# Mutating a helical minibinder against a Flavicella ABC transporter ATPase

The target is an ABC transporter ATPase from Flavicella, or possibly one domain of it. The binding site spans helices, strands and loops, mixing hydrophobic side chains with polar and charged ones.

Target sequence: MRLNKEIMVTDYKTFPEDAKVWVFPSEKKIYKHEIEELEEKLTAFISKWTKNKENFEATFTIQYNRFIVIFASSEITISTETTNELINFIISLQTEYETELMDKMNPCFKQGQYVQYKDLKEFKKLIKDKAVNKKNIVFDNTITNKFEFENYWEVPASESWYGNLFK

Starting binder, 83 residues: SSSSSSSSKKRKKKYQKRRAERHLILQLFQAIQQPVEERIEEAASDANSDDRSEEVAELIELIQQLRRQYQLGLSELDQPPLP

Folding the sequences together gives this model.
Amino acid sequence: MRLNKEIMVTDYKTFPEDAKVWVFPSEKKIYKHEIEELEEKLTAFISKWTKNKENFEATFTIQYNRFIVIFASSEITISTETTNELINFIISLQTEYETELMDKMNPCFKQGQYVQYKDLKEFKKLIKDKAVNKKNIVFDNTITNKFEFENYWEVPASESWYGNLFK
Amino acid sequence: SSSSSSSSKKRKKKYQKRRAERHLILQLFQAIQQPVEERIEEAASDANSDDRSEEVAELIELIQQLRRQYQLGLSELDQPPLP
Repeated sequence: MRLNKEIMVTDYKTFPEDAKVWVFPSEKKIYKHEIEELEEKLTAFISKWTKNKENFEATFTIQYNRFIVIFASSEITISTETTNELINFIISLQTEYETELMDKMNPCFKQGQYVQYKDLKEFKKLIKDKAVNKKNIVFDNTITNKFEFENYWEVPASESWYGNLFK
Repeated sequence: SSSSSSSSKKRKKKYQKRRAERHLILQLFQAIQQPVEERIEEAASDANSDDRSEEVAELIELIQQLRRQYQLGLSELDQPPLP
């Protein structure tokens, strides 16, 4: 019997447009049996991260079996120390799951129903071989706020910072 | 309450400007990294011993360190000004 989780893990849509966003693209696909465990860890981290911080709300979503996306809303500037708590947690996940999560420049792109993760050298080879073109959807994992997440996270490759690779 | 049209438009323009600046910086990192990656491939195929592979490896580490520092600071660059 599977336990139902609290709805808060899906509530990022209620956050304001200027809410902070961090996208952590996993080099390895996050499989279904790992997602439930990962959600528990993220829920526990968010609970601890927001505890005793006034007017600081946070949540997460896991997208495409690959992206850990963190949202935070605060009335005051989110401190470097608070950001480092998140980064240290993500580093611990990198170790536990033996995957890169911190490189936002490695291309992630849609290929059919799946999201591929490549290093930049492999991506350039795919472009040269015409396996990827300028109309393919890529993910800009360097976005930093909810407005960008909603409007500029998934874009045609020609409209991304990879656009200069398509001549 | 607030003048949502003016405040929202100013915030949208700020984010779009920062996105364009970020894209330029990322393209600069890409442009620097490509020649260094080509030097690694040349060094790996060279049977003759020399110190070029060590120098290239040190340069790669520096570029990756600078890239990681920039990526970690992205959220701070988009923070609103302090009061």

The binder faced the site with two helices and a C-terminal loop. Each design was made from, and compared with, the baseline, meaning the best design up to that point. All structures and effects on binding here were predicted by a model, and none was measured in a lab.

## R19Y and L74S

Binder R19, in helix 1, packed against target Y152 and hydrogen-bonded to the backbone of target E159. Binder L74, in helix 2, rested on target T142. With both mutated, predicted affinity fell sharply. The model could not place the binder reliably, so the new contacts are unknown and neither mutation can be singled out.

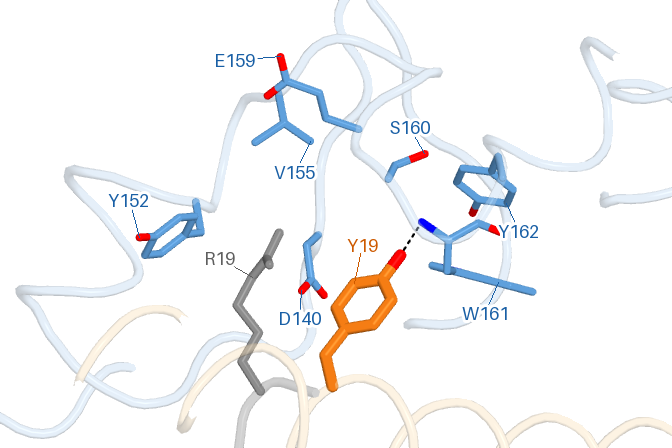
R19Y near target Y152, E159 and W161, with the old side chain gray, the new one orange and target residues blue. Here and below, any dashes link polar atoms that lie close in one sampled model; the text counts only contacts that most of the models share.

## Y15H and Q71K

In helix 1, Y15 lay against target N145 and F147, while Q71 in helix 2 packed on target K104 and M105 and hydrogen-bonded to their backbone. The calculation disfavored this pair. Again no trustworthy pose emerged. A smaller ring at 15 or a new positive charge near target K104 might have been responsible.

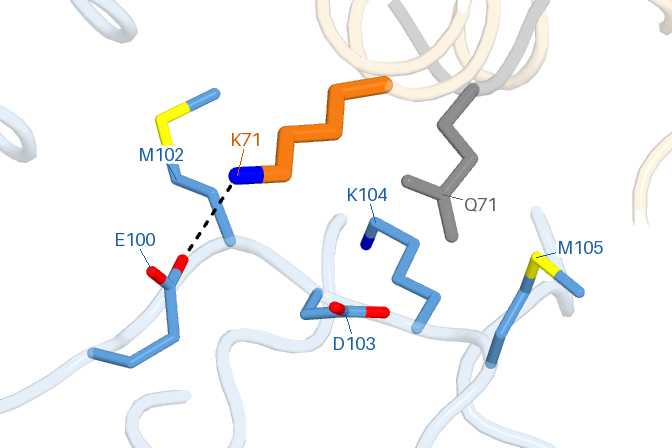
Q71K beside target D103, K104 and M105.

## Q30F

Binder Q30, late in helix 1, leaned on target L120 and W161. Phenylalanine here left computed binding about level. The ring met target L120, K124 and L165, apparently trading one patch for another of similar value.

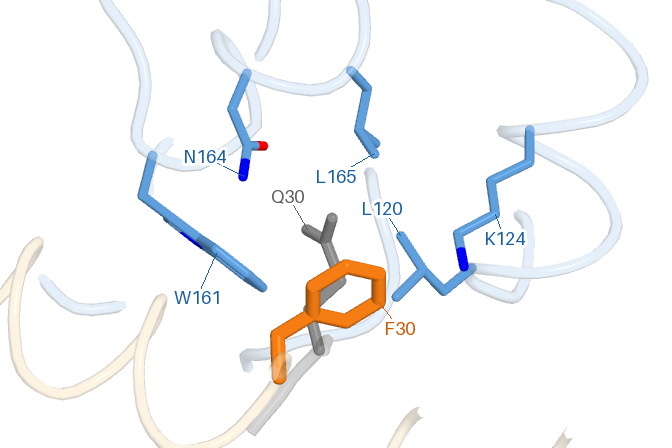
Q30F among target L120, K124, W161 and L165.

## L82S

L82, in the binder's terminal loop, had no consistent contact with the target. Predicted affinity hardly moved with serine in its place. The new residue only grazed target T77, suggesting a peripheral position.

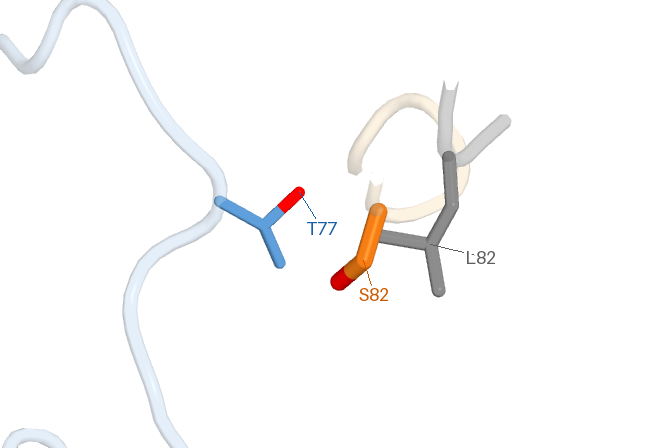
L82S and target T77.

## I63R and Q64T

Neither of these helix 2 residues made steady contact with the target. Mutating both was predicted to strengthen binding greatly, and this design became the baseline.

Binder T64 packed on target I91, R63 just brushed target E100, and the whole binder shifted. In helix 1, R11 now met target F147 and K12 met target Y152. Binder Y15 left target N145 and F147 and hydrogen-bonded to target D140, while binder Q16 lost its hydrogen bond to target Y152. Threonine's methyl group suits an isoleucine neighbor, but the gain may reflect the new pose as a whole, and neither mutation was tested alone.

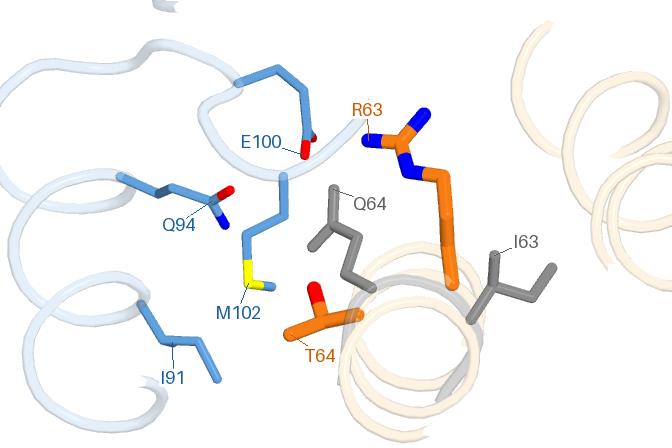
Q64T and I63R near target I91 and E100, with the old binder laid onto the new pose.

## R19Y and E76L

In the shifted pose, binder R19 hydrogen-bonded to the target E159 backbone and packed on target S160 and W161. E76, in helix 2, barely reached target T80. Computed binding went down.

Binder Y19 packed on target W161 and bonded to its backbone instead, L76 had no steady partner, and binder Q27 settled against target W161. Tyrosine may be a poor substitute for arginine's reach and charge beside this acidic loop, though E76L could also have contributed.

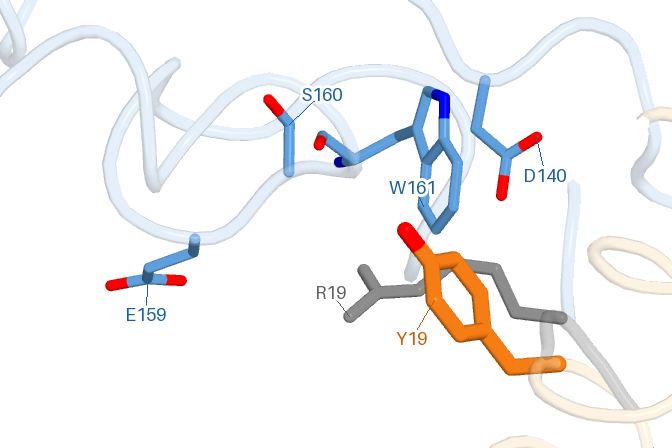
R19Y near target D140, E159, S160 and W161.

## R18K and R19D

R18 in helix 1 skimmed target N145 and E148, and its neighbor R19 held the target loop from E159 to W161. This combination was computed to be unfavorable.

Binder K18 formed a salt bridge with target E148, but D19 put a negative charge near target D140, and binder R22 stopped packing on target T144. Repulsion and the loss of arginine's loop contacts plausibly outweighed the new bridge.

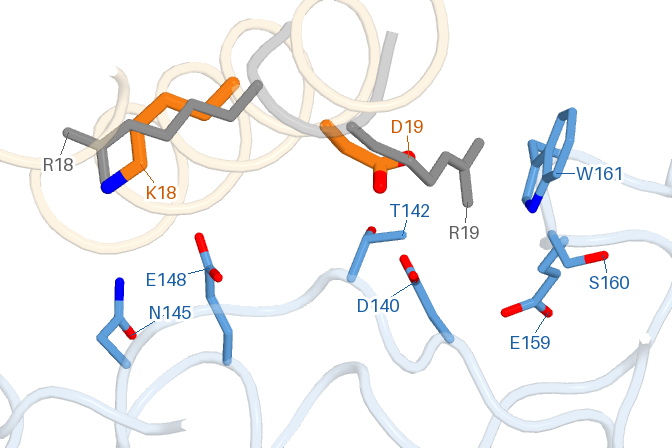
R19D and R18K with target D140, N145, E148 and W161.

## R22L

Binder R22, in helix 1, packed on target T142 and T144, hydrogen-bonded to the former's backbone and to the latter, and formed a salt bridge with target E148. Leucine caused a large fall in predicted affinity.

L22 made no lasting contact, and a new bridge from binder R18 to target E148 did not compensate. This polar spot probably needs arginine's length, charge and hydrogen-bond donors, which leucine lacks.

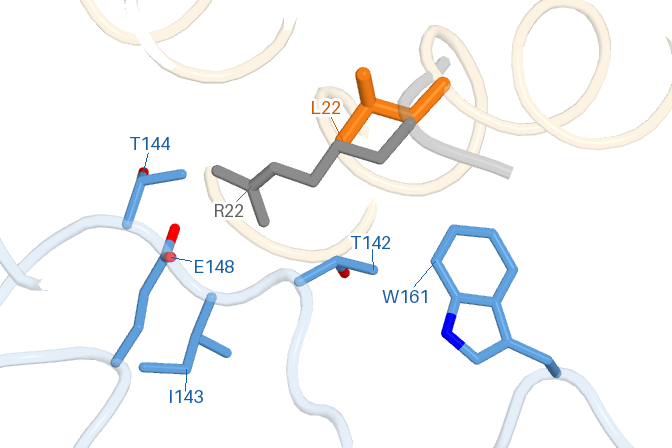
R22L facing target T142, T144 and E148.

## Q27D

Q27, in helix 1, made only glancing contact with target W161. The calculation was essentially indifferent to aspartate. D27 had no steady contact, and there was presumably little to lose.

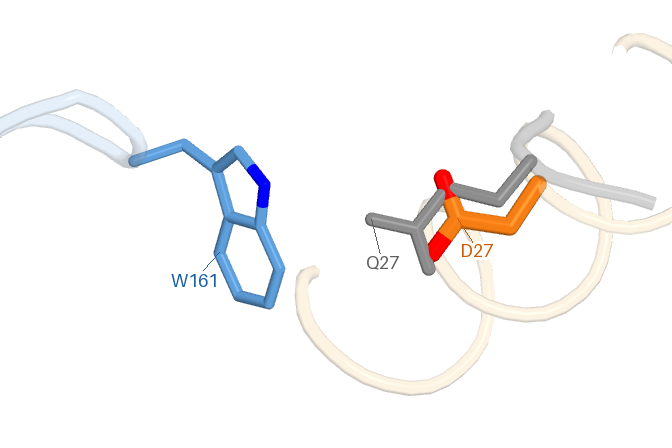
Q27D near target W161.

## L72E

Binder L72, in helix 2, nestled against T80, T83, N84 and I87 along a target helix. Glutamate was predicted to weaken binding.

E72 kept only target T80. Binder R67 also lost its packing on target E100 and D103 and its salt bridge to the latter. New contacts elsewhere, including a hydrogen bond from binder Y70 to the target M102 backbone, did not make up for it. A carboxylate is costly to strip of water, which likely explains its poor fit on this uncharged surface.

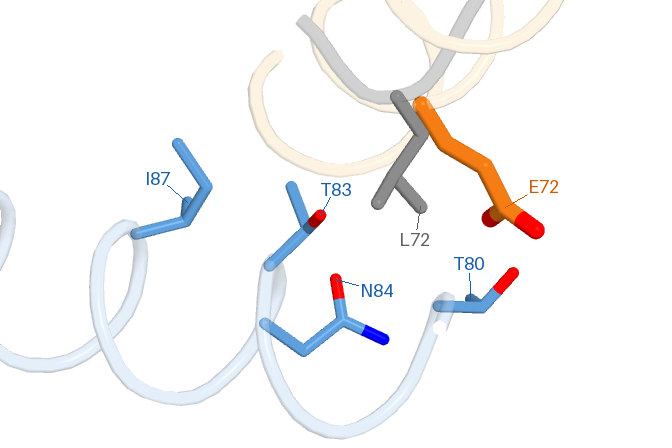
L72E against target T80, T83, N84 and I87.

## L26A and E76D

In helix 1, L26 packed on target K104 and M105, while E76 in helix 2 lightly touched target T80. Shortening both made no appreciable difference to computed binding.

Binder A26 met target M105 and W161, and D76 had no steady partner. Helix 1 reshuffled some contacts: Y15 lost its hydrogen bond to target D140 and H23 gained one, for example. Such exchanges may have offset the lost bulk.

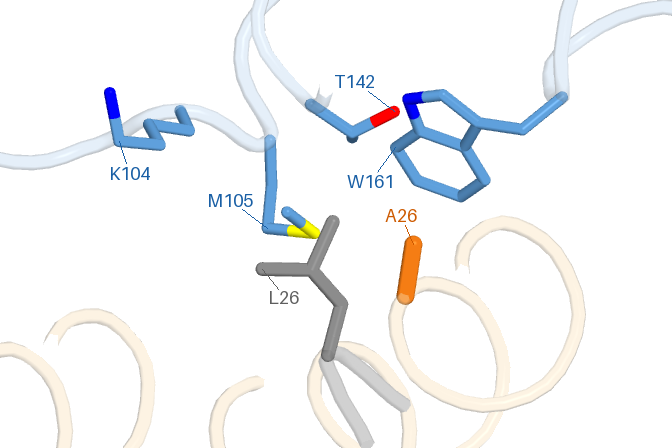
L26A among target K104, M105, T142 and W161.

## Y15G and R68V

Binder Y15 hydrogen-bonded to target D140 and packed on target E148 and Y152. R68, in helix 2, hydrogen-bonded to target N84 and N88 and lay across target I87. Predicted affinity fell when both were replaced.

G15 scarcely touched target E148, and V68 packed on target I87 and M102 without arginine's hydrogen bonds. Binder R19 swung from target E159 and W161 toward E148 and Y152. Either mutation could account for the loss, and glycine also tends to destabilize helices.

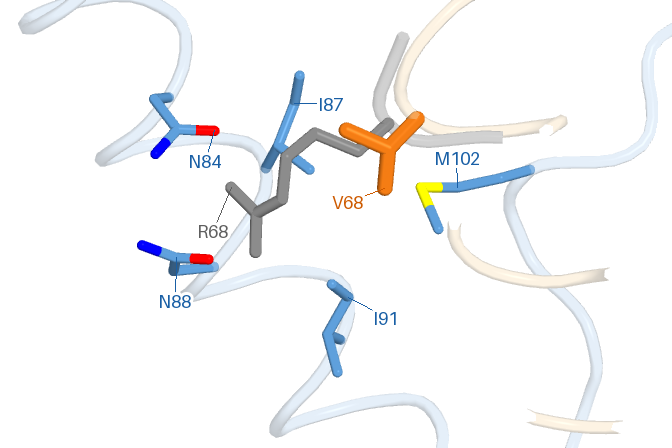
R68V with target N84, I87, N88 and M102.

## Y15D

Here Y15, which contacted target D140, E148 and Y152, was mutated alone. Aspartate was disfavored by the calculation.

D15 packed on target F147 but sat close to the like charge of target E148, and binder R19 again let go of target E159 and W161. Since histidine and glycine also appeared in designs with weaker predicted binding, losing tyrosine's broad ring may be the common problem, with repulsion added here.

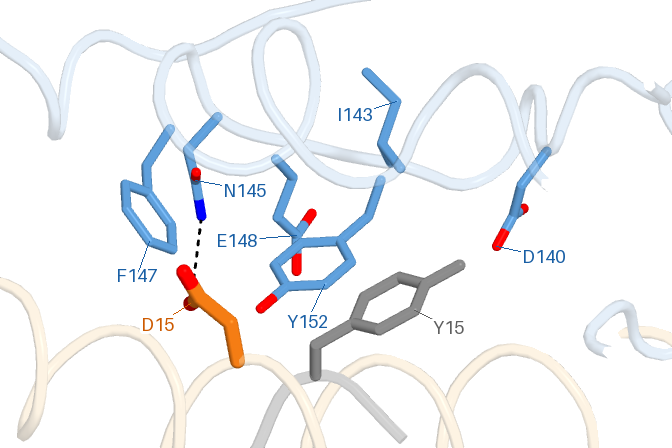
Y15D near target D140, F147, E148 and Y152.

## K12L and Q79R

K12 in helix 1 rested on target Y152. Q79, in the binder's loop, packed on target T77 and I78 and hydrogen-bonded to the latter's backbone. Predicted affinity stayed about the same.

L12 still covered target Y152, and R79 retained the backbone bond and the contact with target T77, so the replacements seem to have done much the same jobs. Binder Y70 also bonded to the target M102 backbone.

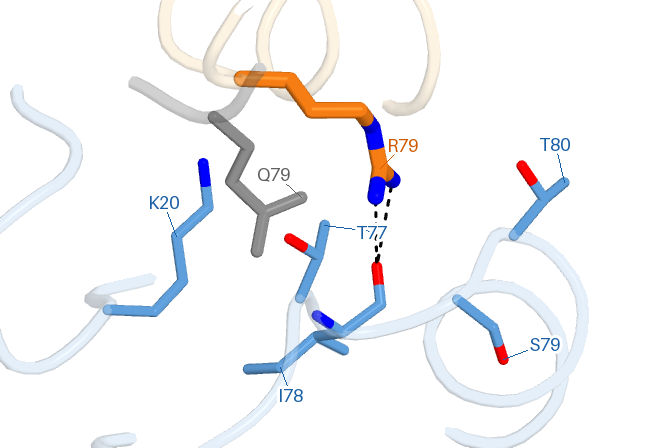
Q79R beside target K20, T77 and I78.

## H23M and L26F

These helix 1 neighbors packed on target loops, H23 on W161 and L26 on K104 and M105. The pair was computed to be roughly neutral.

Binder M23 stayed on target W161, and F26 met target M105 and W161. With both alanine and phenylalanine tolerated, albeit in paired mutations, position 26 appears undemanding about size.

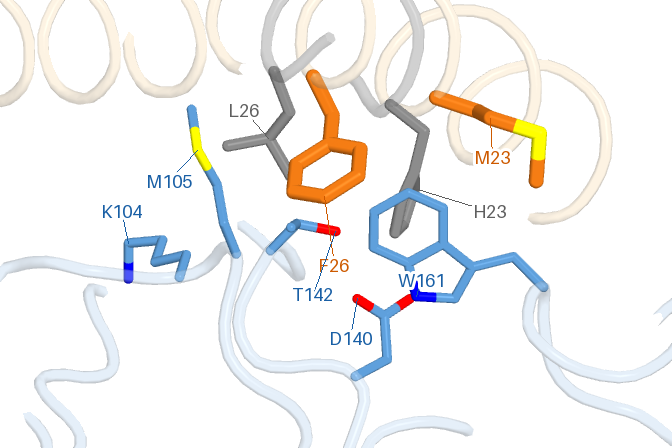
L26F and H23M around target K104, M105 and W161.

## Q71I

In the baseline pose, Q71 of helix 2 packed on target I87. Isoleucine raised predicted affinity, and this design became the baseline.

I71 touched both target I87 and M102, and neighboring binder Y70 hydrogen-bonded to the backbone of target M102 and K104. A nonpolar side chain probably suits this greasy patch better than an amide or the lysine tried in the earlier pose. The bond to target M102 had appeared before without an overall gain, so it is unlikely to be the whole explanation.

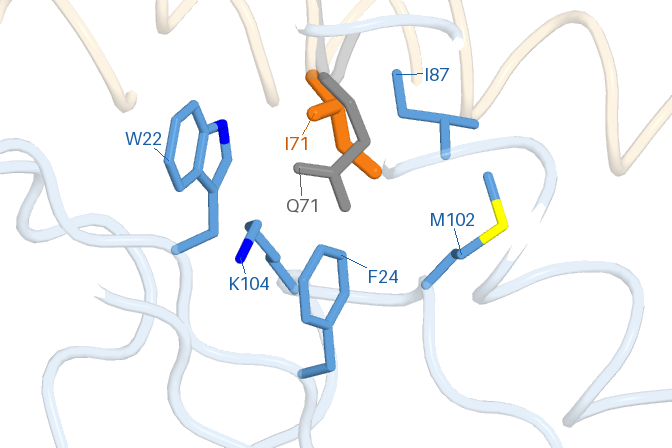
Q71I with target W22, F24, I87 and M102.

## H23Y and R68M

Binder H23 sat on target W161, and binder R68 packed on target I87 while hydrogen-bonding to target N84 and N88. Together, the mutations lowered computed binding.

Y23 remained on target W161, and M68 packed on target I87 and I91. Like valine, methionine gave up the bonds to the asparagines, making position 68 the likelier cause, although it was never mutated alone.

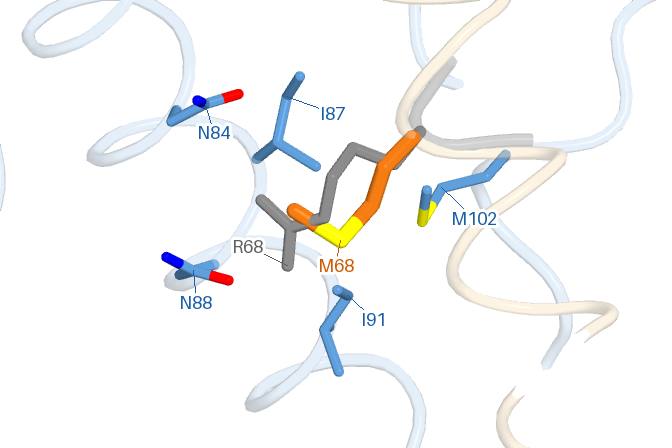
R68M near target N84, I87, N88 and I91.

## What the target wants from a binder

The best design carried I63R, Q64T and Q71I. It was predicted to bind far more strongly than the start, with a confidently modelled interface.

Final sequence: SSSSSSSSKKRKKKYQKRRAERHLILQLFQAIQQPVEERIEEAASDANSDDRSEEVAELIELRTQLRRQYILGLSELDQPPLP

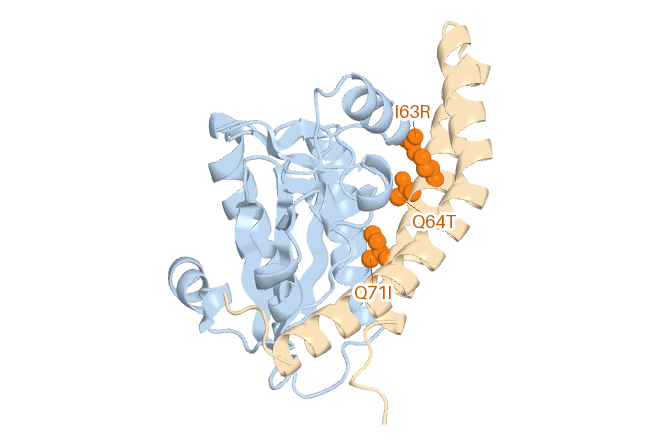
The final complex, with the target pale blue, the binder pale orange and side chains that differ from the start as orange spheres.

On binder helix 1, the predictions favor long, positive hydrogen-bond donors and an aromatic ring. R22, facing target T142, T144 and E148, has the strongest support. Y15 belongs among target D140, E148 and Y152, and paired mutations suggest keeping R19 on the target loop from E159 to W161.

On helix 2, they favor nonpolar I71 and L72 around target I87, and R63 and T64 as a pair, with T64 on target I91. Polar partners surround this patch: binder R68 probably needs its bonds to target N84 and N88, while binder R67, never mutated, formed salt bridges with target E100 and D103.

The calculations argue against acidic residues at binder positions 15, 72 and probably 19, and against swapping the arginines at 22 and probably 68 for hydrophobic side chains. Binder positions 12, 26, 27, 30, 79 and 82 tolerated the mutations tried, with no clear predicted gain.